Changing a minibinder against an acyl-CoA thioesterase

The target is an acyl-CoA thioesterase from Intrasporangiaceae.

Target sequence: MFETEFQMRLRDLNTANHVDNLEVLRIADEARVLFLGGVEGARNEGFGLLASMPPDVFLLAAAQHAEFRSEIMWEPGASYRVCCWIGHIGSSSFTVETEIYTSTEEPDAVTEATMVLVDQETKRPWPLSDDVRAALTEHLDEPLTLRPRSG

Starting binder sequence: HREEEQEMLEEMLEELEEVFEEFDPEMMDELKEAIEEVSDEDFDQVFAQLAVMIDFYDAIRNGIFKDEEDRERYEDKIEDALEALEDIREANQ

A model of the two together, with the target as the first chain:
């Protein structure tokens, strides 16, 4: 499981002194970029899960679903602790599961992003190479359940 | 450039037809209409939705899932992609 941390900022708050839901989504997106790497690729050689991705392959986000489970309150020195993993791996697609914590017990928000890899030259879905598939598989775990099954 | 993009979407639809071969021909007609009206601005998203449909349906057809709940999640991803394509089409009408 990949973990990272972001400092909570006063500018994240809405007028009711809670962290804005849009800022929570931005934090999830940033964590996903750190987890996967490769958005600009050139900053740090070999960072992120997709470090071995060819330079002519890029990511598309097909969908993102979010569940905001509790209000996040600002406190001095507080941080977001963010966990990412892989929930499903397809031929050229995969899902990224994200949990955001401001406490140590339960996530305050969760997201699932469906990602597609694209060969930029052919404009076709890029079938995962063995190296990329192995990297994703190392972080494969049970996907999030975003809705209760109570019916 | 635009001609190449259109060819690629048509090829992806052909791949979907192979995967959906035993499925609803009305759905295939709707998909054909959706890719004919794609603006340059919407191309990446139409492409992403088709790729998702191919991948998740292929997984279902080949039994590549852990259990029934997992299979249902894949069906939900396919339905999400269909809805996204319809939303794009409606926005362009």
């Amino acid at each position: 499981m990949f973990e990272t941390e972001f400092q909570m900022r006063l500018r994240d708050l809405n007028t009711a002194n809670h962290v804005d839901n849009l800022e929570v989504l931005r934090i999830a997106d940033e964590a996903r970029v750190l987890f996967l790497g490769g958005v600009e690729g050139a900053r740090n050689e070999g960072f992120g899960l997709l470090a071995s991705m060819p330079p002519d392959v890029f990511l598309l986000a097909a969908a993102q679903h979010a569940e905001f489970r509790s209000e996040i309150m600002w406190e001095p020195g507080a941080s977001y602790r963010v966990c990412c993993w892989i929930g499903h791996i397809g031929s050229s697609s995969f899902t990224v599961e994200t949990e955001i914590y401001t406490s140590t017990e339960e996530p305050d928000a969760v997201t699932e992003a469906t990602m597609v890899l694209v060969d930029q030259e052919t404009k076709r879905p890029w079938p995962l190479s063995d190296d990329v598939r192995a990297a994703l598989t190392e972080h494969l775990d049970e996907p999030l359940t975003l809705r209760p099954r109570s019916g | 450039h635009r001609e190449e993009e259109q060819e690629m979407l048509e090829e992806m639809l052909e791949e979907l037809e192979e995967v959906f071969e035993e499925f609803d021909p009305e759905m295939m007609d709707e998909l054909k209409e959706a890719i004919e009206e794609v603006s340059d601005e919407d191309f990446d998203q139409v492409f992403a939705q088709l790729a998702v449909m191919i991948d998740f349906y292929d997984a279902i057809r080949n039994g590549i899932f852990k259990d029934e709940e997992d299979r249902e999640r894949y069906e939900d991803k396919i339905e999400d992609a269909l809805e996204a394509l319809e939303d794009i089409r409606e926005a362009n009408q």

All structures and outcomes here are computed predictions, and none has been tested by experiment.

What happens when A48I puts a larger, branched side chain on helix 3 of the binder?

Result: The candidate scores far below the starting design, which remains the running best. Binder A48 rests against target A62, and with isoleucine there, no reliable binding arrangement emerges. The helix probably lies too close to this target strand to admit the extra bulk.

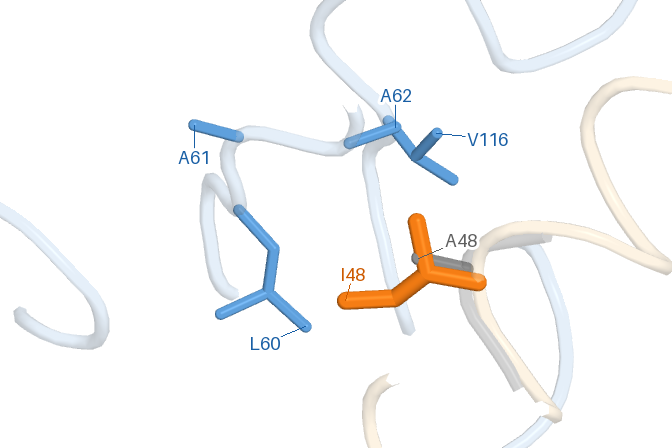
A48I near target L60, A61, A62 and V116, with the old side chain in gray, the new one in orange and target residues in blue. Each close-up shows one of several predicted models, with close polar atoms joined by dashes; the description keeps to bonds found in a majority of the models.

How does the binder fare with E15D, F47W and E69L together?

Result: The combination is predicted to be damaging and is dropped. Binder F47 lies against target L60, V118, K123, R124 and P125, while binder E15 only grazes R124 and E69 has no lasting contact. The candidate cannot be placed with confidence. Tryptophan may be too large for the site, but its effect is not isolated.

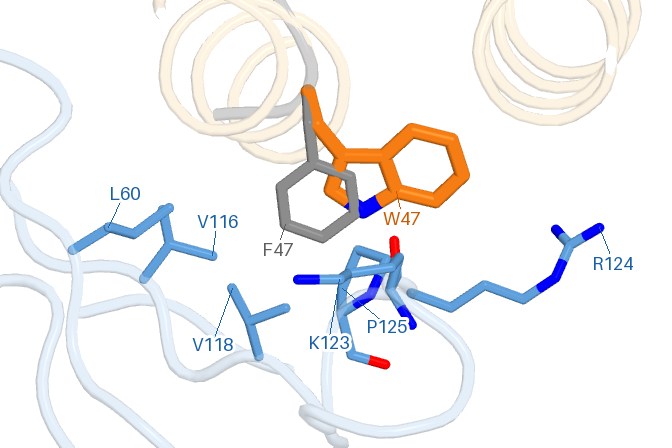
F47W among target L60, V116, V118, K123, R124 and P125.

What about combining M8F, D42E and E69K?

Result: These changes are expected to hurt, so the starting design stays. On helix 1, binder M8 touches target K123 and R124, whereas binder D42 and E69 have no steady partner on the target. The modelled complex becomes uncertain, leaving no new contacts to show which change is responsible.

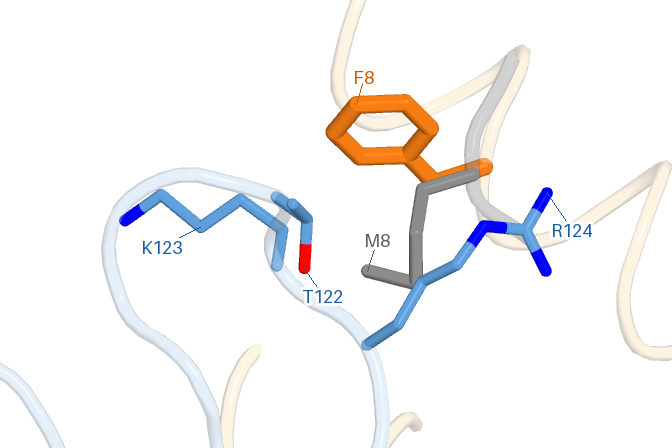
M8F beside target T122, K123 and R124.

What does D44I do, exchanging an acid on helix 3 for a hydrophobic side chain?

Result: It is predicted to boost binding greatly, and the candidate becomes the running best. Binder D44 sat against target L60, while I44 meets target F58 and K123. Isoleucine plausibly suits the aromatic ring and the lysine's hydrocarbon stem, and it avoids partly burying a charge.

Other contacts shift too. Binder A48, V52 and D55 gain packing with target V116, T114 and G90, respectively. Binder M8 and F47 part from target K123 and L60, respectively, and binder Q45 loses its hydrogen bond to the backbone of target A61.

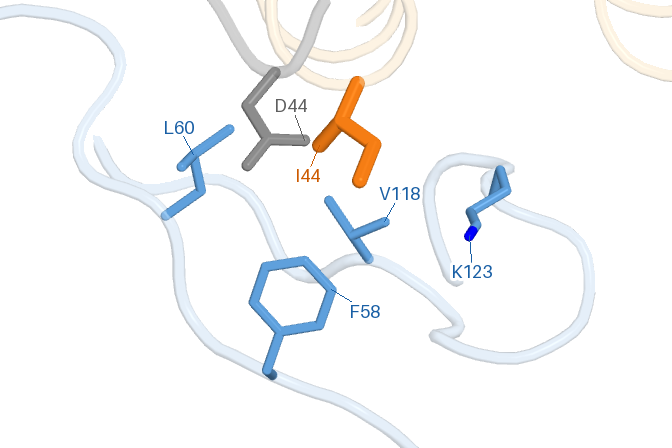
D44I with target F58, L60, V118 and K123.

What follows from K77T on helix 4?

Result: The change is computed to be strongly unfavorable and is not kept. Binder K77 forms a salt bridge with target E112. Threonine is short and uncharged, and with it the binder finds no dependable position, suggesting that this charge pair helps anchor helix 4.

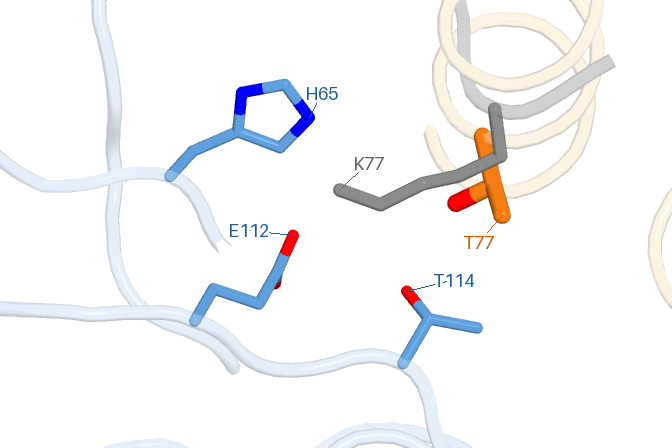
K77T near target H65, E112 and T114.

And if a lysine in a binder loop is replaced, with K66Q?

Result: This is predicted to be tolerated, with no clear gain, so the running best is unchanged. Binder K66 pairs with target E142, while glutamine makes no persistent contact. This salt bridge appears dispensable, perhaps because water competes well for charges on loops.

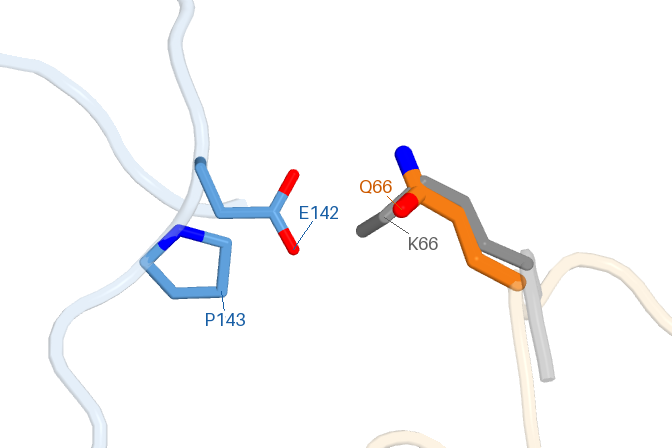
K66Q beside target E142 and P143.

How does D55H on helix 3 affect the design?

Result: It is predicted to diminish binding sharply and is discarded. Binder D55 nestles against target G90 and S91, hydrogen bonding to the backbone of S91, S92 and S93 and to the S93 side chain. A small carboxylate is well suited to accepting hydrogen bonds from such a loop. The bulkier histidine probably cannot reproduce them, and no convincing complex is modelled.

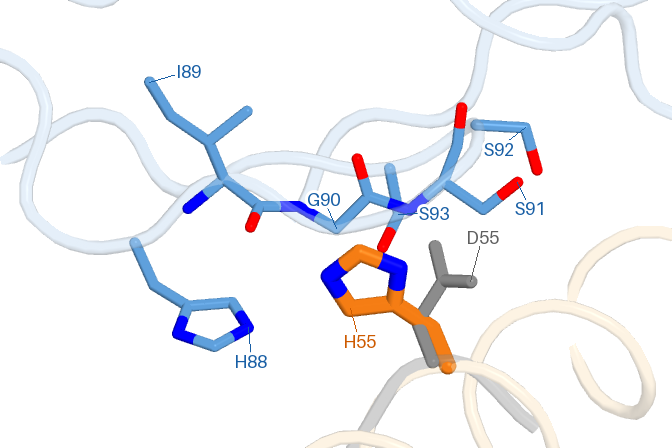
D55H laid onto the earlier design's pose, with target H88, I89, G90, S91, S92 and S93.

What comes of R73K, which trades one positive side chain for another?

Result: The candidate scores about level with the running best and is not carried forward. Binder R73 leans on target P143, whereas lysine hydrogen bonds to the backbone of target L144. Either way of touching this loop seems to serve.

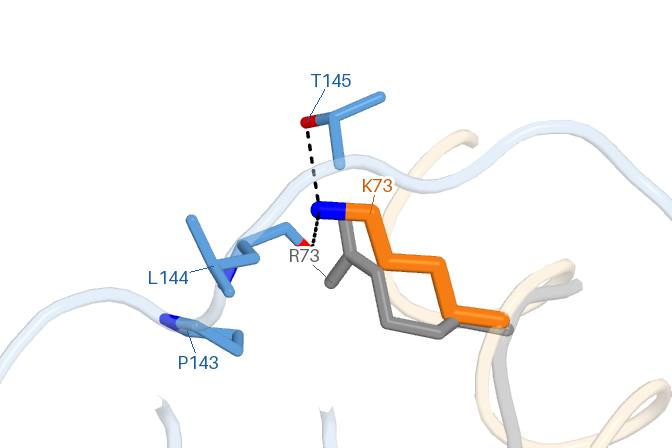
R73K alongside target P143, L144 and T145.

What if helix 3 takes I44R, F47L and D55V at once?

Result: The set is expected to hurt badly and is rejected. In the running best, binder I44 touches target F58 and K123, binder F47 touches target K123 and P125, and binder D55 holds the target's serine loop. The candidate has no trustworthy placement. Valine's side chain cannot hydrogen bond, and arginine brings positive charge near K123, but the blame cannot be apportioned.

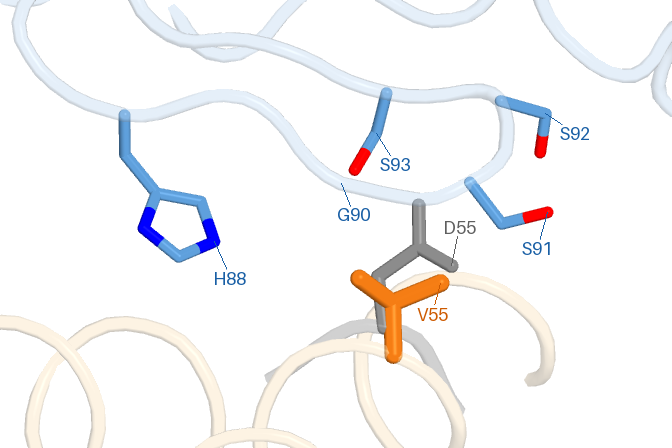
D55V laid onto the earlier design's pose, with target H88, G90, S91, S92 and S93.

What is the effect of M8Y on helix 1?

Result: The change is predicted to be advantageous and joins D44I in the running best. Binder M8 contacted only target R124, while tyrosine reaches P125 as well. Aromatic rings pack well against proline and arginine, which may explain the gain. The similar M8F came with other changes, so it cannot show whether the hydroxyl matters.

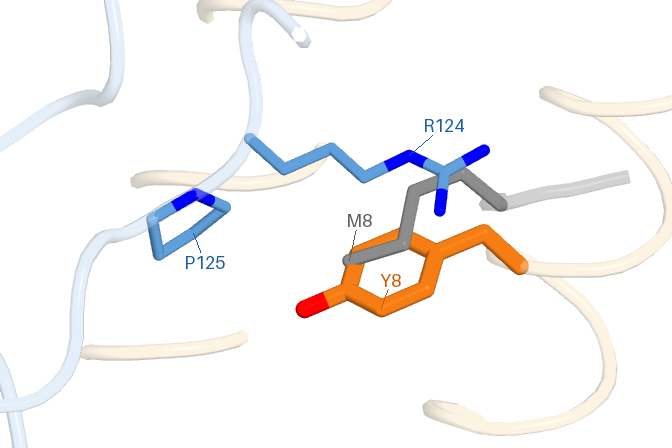
M8Y with target R124 and P125.

Where does shortening an acid on helix 4, with E79D, leave the design?

Result: It is computed to be about neutral, and E79 stays. Either binder side chain only brushes target R149, so there seems little to gain or lose.

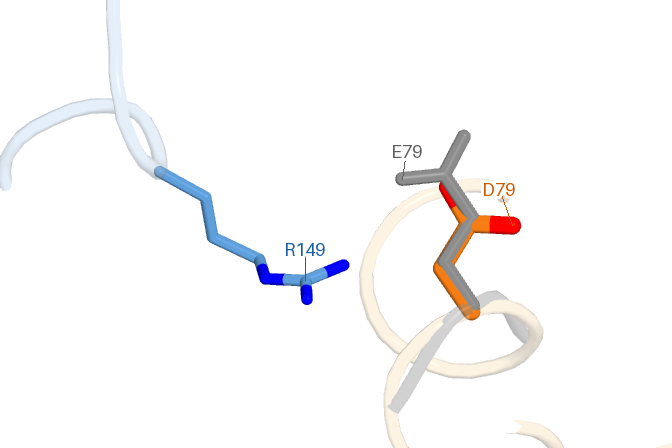
E79D near target R149.

What happens when F56A removes a ring from helix 3?

Result: The candidate scores below the running best and is set aside. Binder F56 lies against target H88, while alanine makes no lasting contact. Losing the packing between these rings is the likely cost.

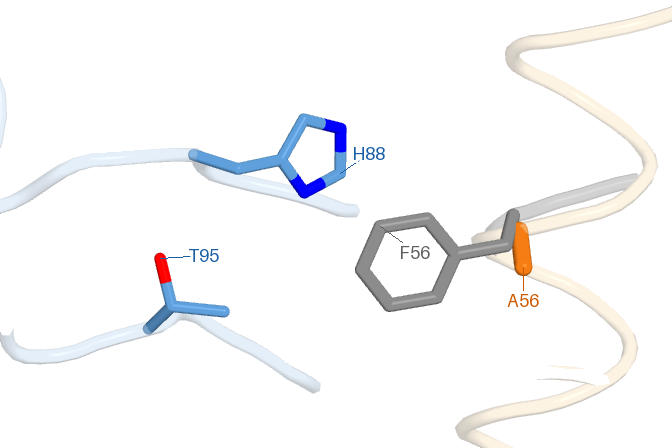
F56A near target H88 and T95.

How do F56Y, K66Q and Y74Q fare as a group?

Result: They are predicted to be tolerated, scoring about the same, and are not adopted. Binder Y56 keeps the packing on target H88. Binder Q66 gives up the salt bridge and scarcely reaches target E142, while binder Q74 only skims H88, where Y74 both packed and hydrogen bonded. A ring at binder position 56 may be enough for this histidine.

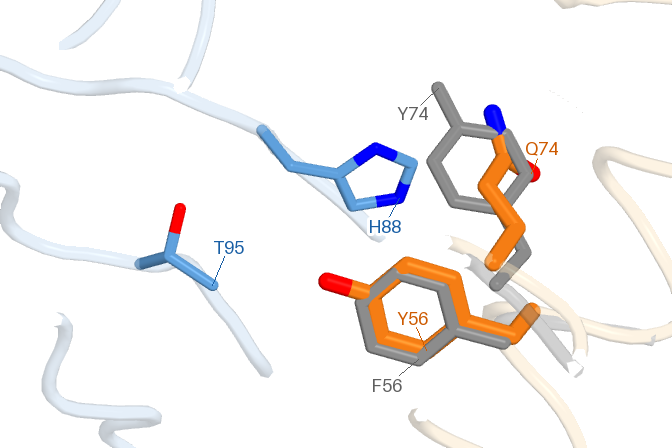
F56Y and Y74Q around target H88 and T95.

What do F47A, D58E and E69N do together?

Result: The combination is computed to be favorable, and all three changes enter the running best. Binder F47 touched target R124 and P125. Alanine keeps P125, and binder F43 now packs against target K123 and R124. Binder E58 gains a faint touch on target S91, while binder N69 loses one on target T145. The smaller residue at position 47 may let F43 settle in, though no single change can be credited.

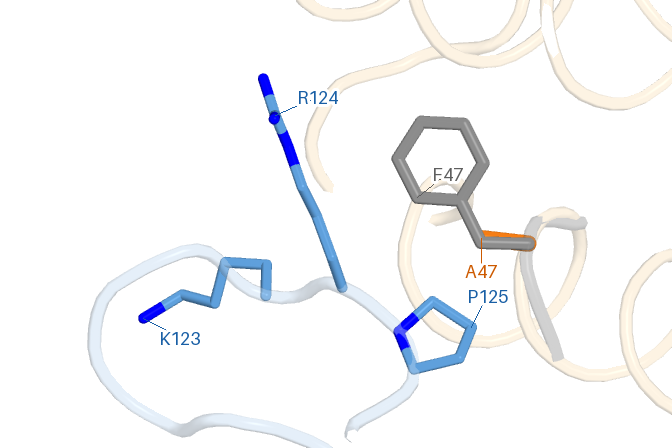
F47A beside target K123, R124 and P125.

What does Y74Q do on its own?

Result: It is expected to neither help nor hurt appreciably, so Y74 stays. The binder tyrosine's packing on target H88 fades to a glancing contact, while binder K66 gains packing with target E142. As in the earlier group, this ring appears optional.

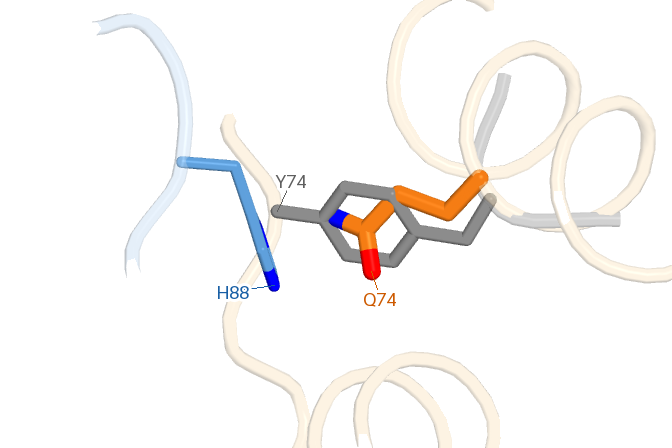
Y74Q next to target H88.

How does the design respond to D70S, E72Q and A81I on helix 4?

Result: The candidate scores far below the running best and is dropped. None of these binder positions steadily touches the target before or after, so the contacts do not explain the loss.

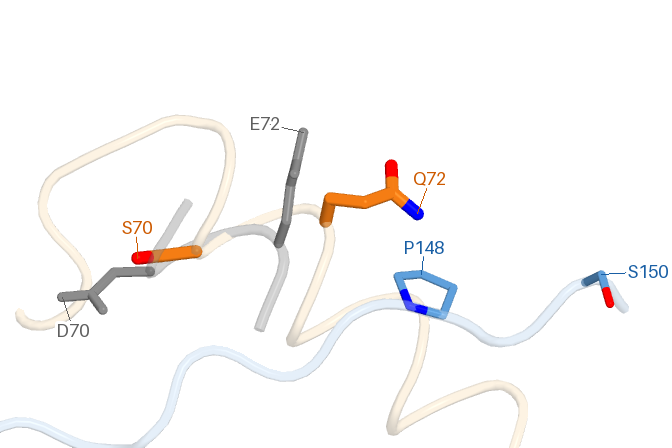
E72Q and D70S with target P148 and S150.

The best design overall carries M8Y, D44I, F47A, D58E and E69N. It scores far above the start, and its interface is predicted with confidence.

Final binder sequence: HREEEQEYLEEMLEELEEVFEEFDPEMMDELKEAIEEVSDEDFIQVAAQLAVMIDFYEAIRNGIFKDENDRERYEDKIEDALEALEDIREANQ

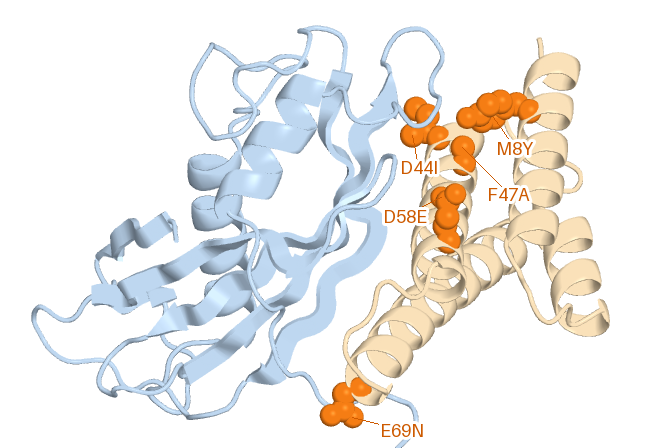
The whole final complex, with the target pale blue, the binder pale orange and the side chains that differ from the start as orange spheres.

What does this target want from a binder?

The predictions favor hydrophobic packing around target V118 and the loop from K123 to P125. The binder supplies it with isoleucine at 44 and tyrosine at 8, supported by F43 and the small A47 and A51. Along helix 3, they favor alanine at 48 against target V116, aspartate at 55 for the target's serine loop, and an aromatic ring at 56 against target H88. On helix 4, they favor lysine at 77 opposite target E112.

Binder V52 also meets target T114, binder D80 meets target H65 and R149, and binder E83 pairs with R149, though none of these was varied. Binder positions 66, 73 and 74 accept the replacements tried. The predictions argue against adding bulk at 48, replacing the aspartate at 55, removing the ring at 56 or giving up the positive charge at 77.